Fitting a minibinder to a fimbrial protein from Serratia marcescens

A protein surface made of strands, loops and a short helical turn poses an awkward chemical problem. Nonpolar side chains lie among charges and backbone groups that are already content in water, and a binder must compensate for any water it displaces. The target here, a fimbrial protein from Serratia marcescens, offered such a surface.

The target sequence was: MKRGIIFFLLVIGGGQWASAEDFLTNNINYSGSLVDMPPCKINDGNTLEVDFGEVGVNKVGEGNKEAPELTRFVSFEIDCQGTRPDLFLRYLGVPSAFNQAAVQSTVADLGIQLRRAGMDSSPLPIGEGWLIDGDSAAAFDFSFIAVPVKKPGAELTEGGFEATANLQLEFP

The starting design, a 74-residue minibinder, was: ENNFKFEESSGENSIVRYLLINGKEVTIEGEIIDGEVEVSVEAEDGLSEEMIELIEYAADHAEEILERRLKRQQ

The predicted pose of the binder on its target:
Amino acid sequence: MKRGIIFFLLVIGGGQWASAEDFLTNNINYSGSLVDMPPCKINDGNTLEVDFGEVGVNKVGEGNKEAPELTRFVSFEIDCQGTRPDLFLRYLGVPSAFNQAAVQSTVADLGIQLRRAGMDSSPLPIGEGWLIDGDSAAAFDFSFIAVPVKKPGAELTEGGFEATANLQLEFP
Amino acid sequence: ENNFKFEESSGENSIVRYLLINGKEVTIEGEIIDGEVEVSVEAEDGLSEEMIELIEYAADHAEEILERRLKRQQ
Repeated sequence: MKRGIIFFLLVIGGGQWASAEDFLTNNINYSGSLVDMPPCKINDGNTLEVDFGEVGVNKVGEGNKEAPELTRFVSFEIDCQGTRPDLFLRYLGVPSAFNQAAVQSTVADLGIQLRRAGMDSSPLPIGEGWLIDGDSAAAFDFSFIAVPVKKPGAELTEGGFEATANLQLEFP
Repeated sequence: ENNFKFEESSGENSIVRYLLINGKEVTIEGEIIDGEVEVSVEAEDGLSEEMIELIEYAADHAEEILERRLKRQQ
């Protein structure tokens, strides 16, 4: 998950598995990658960015009510390097105190919901997920909407807000 | 209830998005035709500027998806 950090052990005492020894005479250069299973990446490993722009504080819906003008599409691809395994995609984040399906933003009474495309467009509960059928032609392209919601009765103050959530892939 | 609905149908060479926004119907159709991505939008009159921006965003994202699929076909 990280940048490549290349450590070269020079022949000066004191390594983890280095004995104060001798080189075994080793003229073999090994290279390659160890792969237990095909790696999968969401959005090519990039963070999904959603910019709501300017949001009228009186336009944000209470509870689970969406305001259509404040919704944004969230779309991404899962790439498993040419494979189509069955997967489980889990939605994670810190829930708002006022709404367990709204990720807490930097504004206490403001949370962000992720909602599936479909007939009822219901909010994805935080900590839950769904199965992805590897045989589906579009199983690995996903569209959701992101919806800001507020605590019922709250009066929001103008200003910037941010929120963070995570998508986690699991093998069923 | 009827303020916002979003439905999508997707295939190897197509994405169709249907939106119902405040009673107004919007259809976004994307296709790969002859090695090019084409996206069209049909929307009823009376949508606000914010809704038009949302629709344009949805169309641009559909185009992005199809461009990625087209690249993988090559």

Every structure and outcome that follows came from computer prediction, and nothing was measured in the laboratory. Each trial made replacements in the binder and was compared with the incumbent, the best design up to then. The first incumbent had no reliable pose on the target.

Trial 1, E7K, was level with the incumbent by the score. Reversing this charge on the binder's first strand left the pose unresolved, and the replacement was dropped.

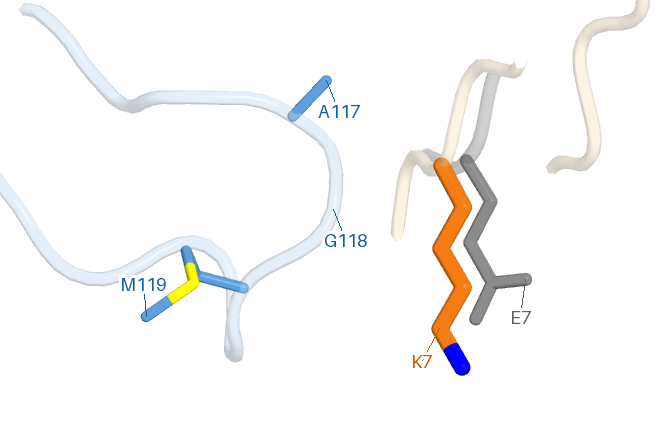
E7K near the target's A117, G118 and M119, with the old side chain gray, the new one orange and target residues blue. Dashes in these pictures mark polar contacts in a single prediction; only those that persist from model to model count as bonds in the text.

Trial 2, N2R/L54F, was superior by the score and became the incumbent. A pose emerged, with F54 on the binder's helix resting against the target's P68 and T71, while R2, in the opening loop, made no lasting contact. Aromatic rings pack well against proline, which suggested F54 as the cause, though it was not tested alone.

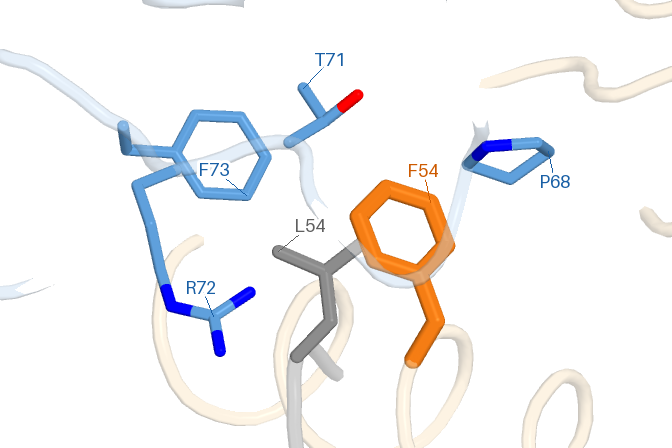
L54F with the target's P68, T71, R72 and F73.

Trial 3, E12I/F54V, proved far inferior. The binder's loop residue E12 had held no stable contact, whereas F54 had covered the target's P68 and T71. The pose dissolved, perhaps because valine was too short to reach across that patch.

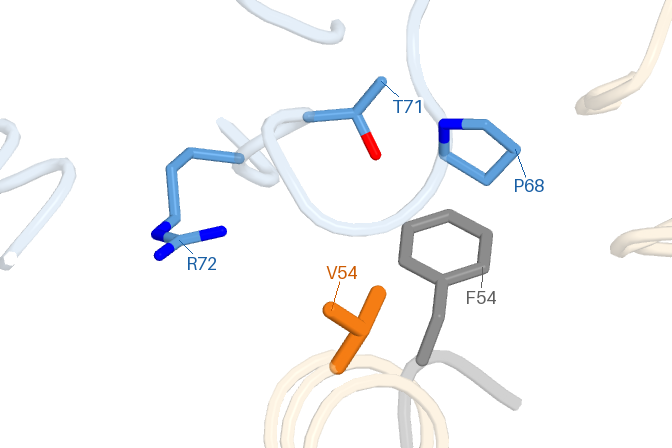
F54V with the target's P68, T71 and R72.

With R17E/Y57K, trial 4 scored about even, and the incumbent stayed. Position 17, on the binder's second strand, lost touch with the target's F73. On the helix, K57 lay against the target's R72 and F73 as tyrosine had, but without the hydrogen bond to the F73 backbone. Gains elsewhere, including contact between the binder's F54 and the target's F73, may have offset the losses.

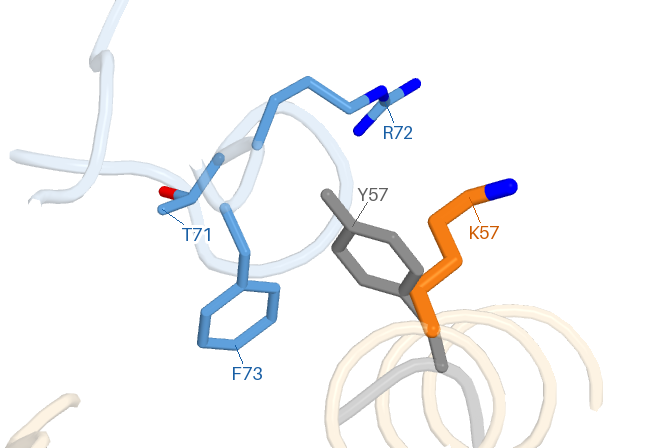
Y57K with the target's T71, R72 and F73.

In trial 5, E12T/R72K was superior by the score, and both were kept. The binder's T12 only grazed the target's A138. Its helical K72 retained a salt bridge to the target's E77 but lacked the one arginine had made to D141. These contacts did not explain the gain.

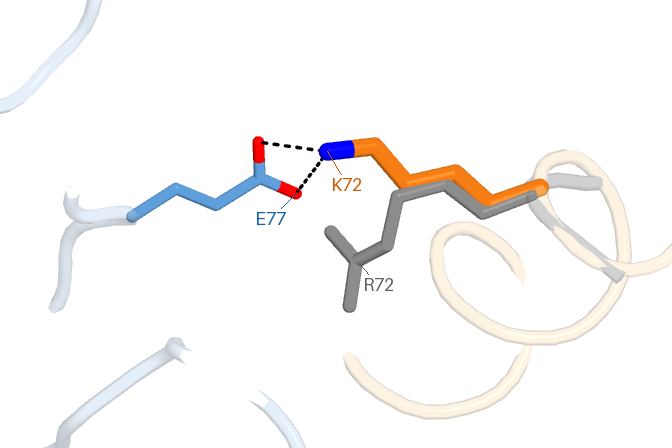
R72K with the target's E77, the old binder overlaid on the new pose.

Trial 6 tried A58I/H61F, which was inferior by a wide margin. Both helix residues had touched the target's F73, and the binder's H61 had also hydrogen-bonded to the target's S75. No reliable pose remained. Crowding by the branched isoleucine and loss of that bond were both possible causes.

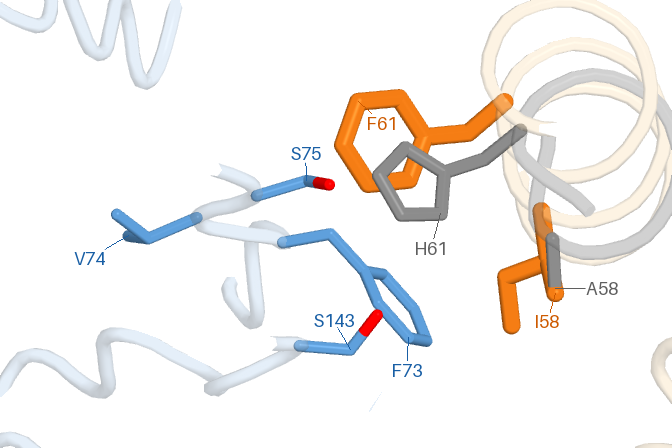
H61F and A58I with the target's F73, V74, S75 and S143.

F4L/R17Y, in trial 7, was superior and took over as incumbent. On the binder's first strand, L4 kept phenylalanine's contacts with the target's E66 and P68, reached T71, and added a backbone hydrogen bond to E66. Y17 touched the target's F73, as arginine had. The binder's R2 and N3 gained hydrogen bonds to the target's S121 and E66, respectively, suggesting that the smaller leucine let this end of the chain settle closer.

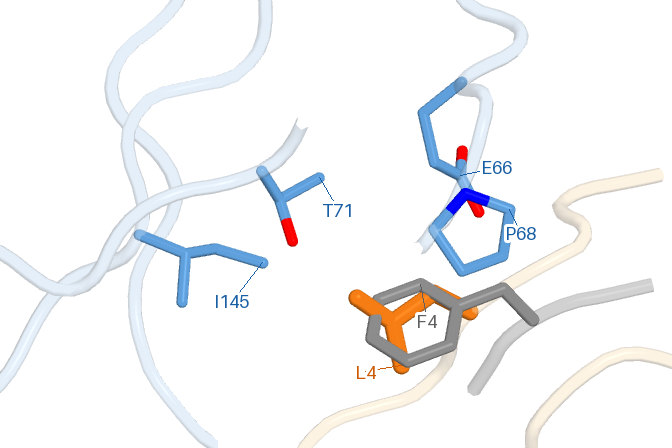
F4L with the target's E66, P68, T71 and I145.

Trial 8, F6K/H61F, came out far inferior by the score. The binder's F6 had nestled among the target's F73, A117 and I145, its backbone hydrogen-bonding to G118 and S121. A charged lysine would suit that nonpolar spot poorly, but H61F also removed the bond to the target's S75, so the vanished pose could not be assigned to either.

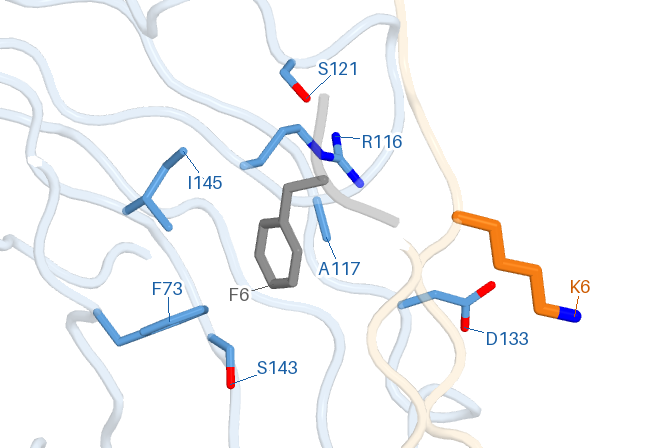
F6K overlaid on the earlier design's pose, with the target's F73, A117, S121 and I145.

Trial 9 made K5L/F54Q, and the result was much inferior. The binder's strand residue 5 exchanged a salt bridge with the target's D120 for a glancing touch on E66. Q54 hydrogen-bonded to the target's R72 and the backbone of P68 and T71, yet the binder's R2 and N3 lost bonds. New polar contacts apparently could not make up for the missing ring and salt bridge.

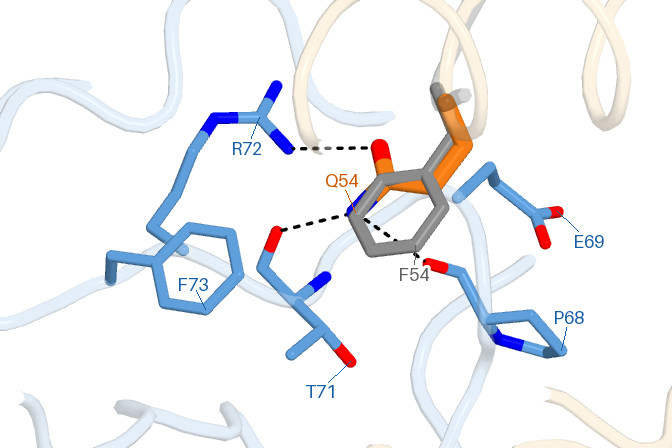
F54Q with the target's P68, E69, T71, R72 and F73.

The score ranked trial 10, L4N/K72F, as inferior. The binder's N4 bonded to the backbone of the target's K65 and E66, but of leucine's packing partners it kept only P68. F72 could not sustain the salt bridge to the target's E77. Either loss could have mattered.

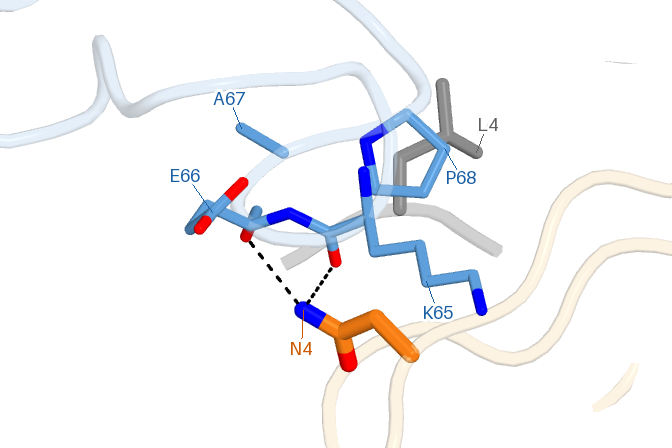
L4N with the target's K65, E66, A67 and P68, the old binder overlaid on the new pose.

F54K/I65L made trial 11 far inferior, with no dependable pose. The binder's helical I65 had only brushed the target's S75, D141 and S143, while F54 had pressed against P68, E69 and T71. Losing the ring seemed the likelier cause, even with E69 nearby as a possible partner for lysine.

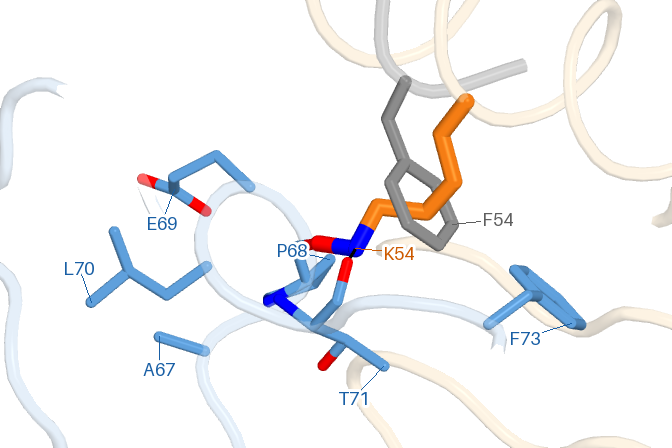
F54K with the target's P68, E69, T71 and F73.

Trial 12, R2E/Y57F, was heavily inferior by the score, and the pose was lost. The binder's R2 had bonded to the backbone of the target's D120 and S121, despite the like charge of R115 nearby. Glutamate could not donate those bonds, and phenylalanine lacked the hydroxyl that Y57 had offered the target's F73 backbone. Since trial 4 had tolerated losing that hydroxyl, suspicion leaned toward R2E.

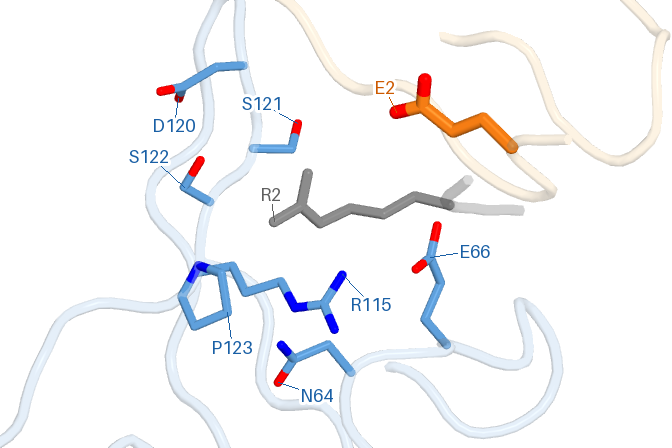
R2E with the target's E66, R115, D120, S121 and S122.

In trial 13, L4K/F54Y scored as far inferior. The binder's K4 left the target's E66, P68 and T71 and made a backbone hydrogen bond with M119, suggesting that the strand had shifted. Y54 still lay on the target's P68 and E69 and added hydrogen bonds, so the displaced strand was a plausible, though unproven, cause.

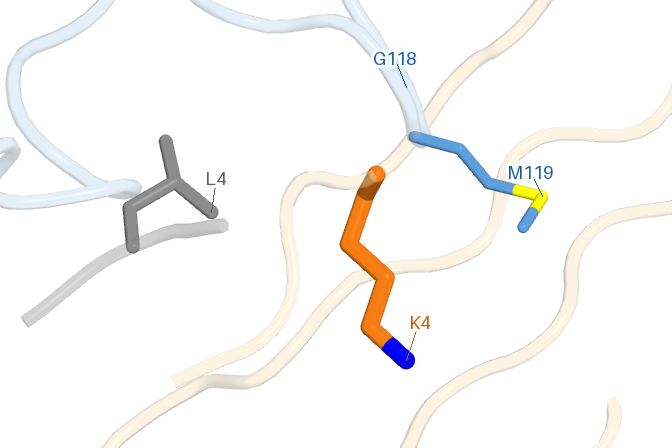
L4K with the target's G118 and M119, the old binder overlaid on the new pose.

Trial 14, F54A/I65V, was inferior by a large amount. The binder's V65 skimmed the same residues as isoleucine, but A54 reached only the target's P68, abandoning E69 and T71. The lost coverage probably accounted for much of the drop.

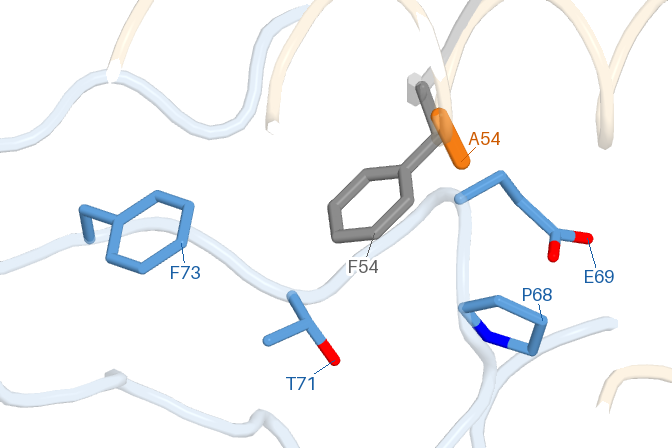
F54A with the target's P68, E69, T71 and F73.

Trial 15, H61F alone, was superior by the score and became the incumbent. The binder gave up histidine's hydrogen bond to the target's S75 for a ring spread over F73, V74 and S75. Its R68 now bonded to S75, and its F54 reached F73. Nonpolar coverage seemed to suit this strand, which pointed to A58I and F6K as the trouble in trials 6 and 8, although those had begun from earlier incumbents.

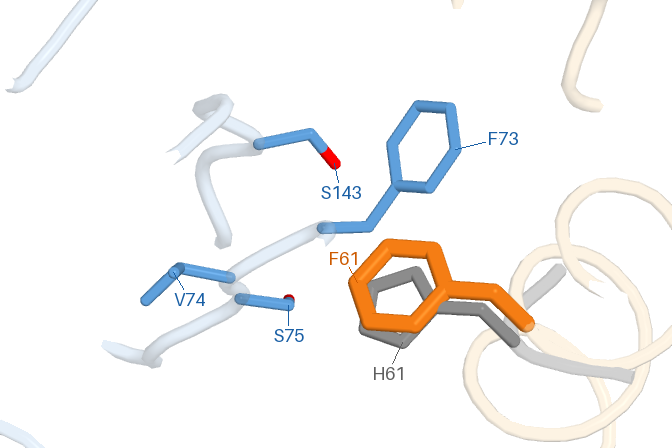
H61F with the target's F73, V74, S75 and S143.

Trial 16, L4Y alone, was far inferior. Tyrosine kept contact with the target's E66 and P68 but lost T71, and the binder's E1, R2 and N3 each lost a hydrogen bond. Phenylalanine had also missed T71, so a bulky ring here probably kept the start of the chain from seating closely.

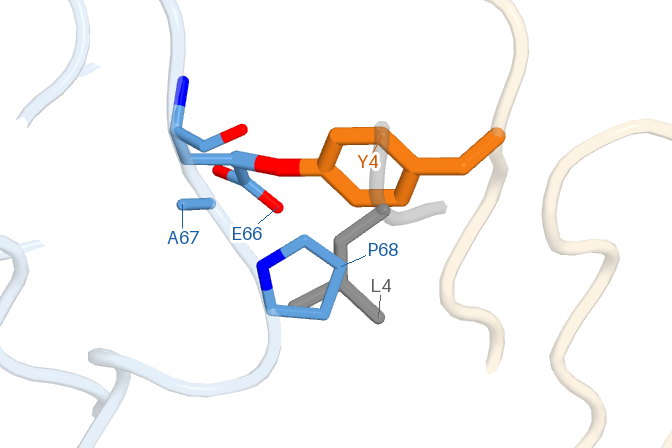
L4Y with the target's E66, A67 and P68, the old binder overlaid on the new pose.

The best design overall was that of trial 15, carrying N2R/F4L/E12T/R17Y/L54F/H61F/R72K. It was far superior to the start by the score, and its interface was predicted with confidence.

Its sequence was: ERNLKFEESSGTNSIVYYLLINGKEVTIEGEIIDGEVEVSVEAEDGLSEEMIEFIEYAADFAEEILERRLKKQQ

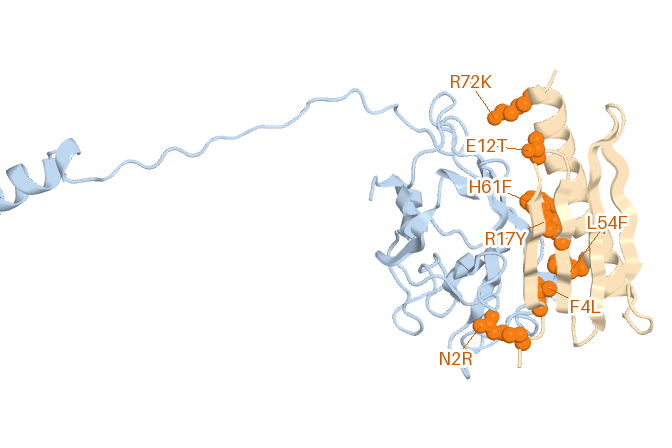
The final complex, with the target pale blue, the binder pale orange and side chains that differ from the start as orange spheres.

What the predictions favored was nonpolar coverage of the target's P68, T71 and F73 and their neighbors. The binder supplied it with phenylalanines at 6, 54 and 61, leucine at 4 and a small alanine at 58. Single replacements directly supported phenylalanine over histidine at 61 and leucine over tyrosine at 4; the other preferences were inferred from paired changes.

Around that core, the favored design hydrogen-bonded its first few residues to the target's loops at K65, E66, G118 and S121, with arginine at position 2. It also set positive side chains against acids: the binder's K5 against the target's D120, and its R68, R69 and K72 against the target's E77 and D141.

The predictions argued against tyrosine at binder position 4 and, less directly, against polar side chains there, lysine at 6, glutamate at 2 and added bulk at 58. Every variant that gave up F54 was far inferior, though each carried a second replacement. Extra hydrogen bonds did not rescue the variants that had disturbed this nonpolar core.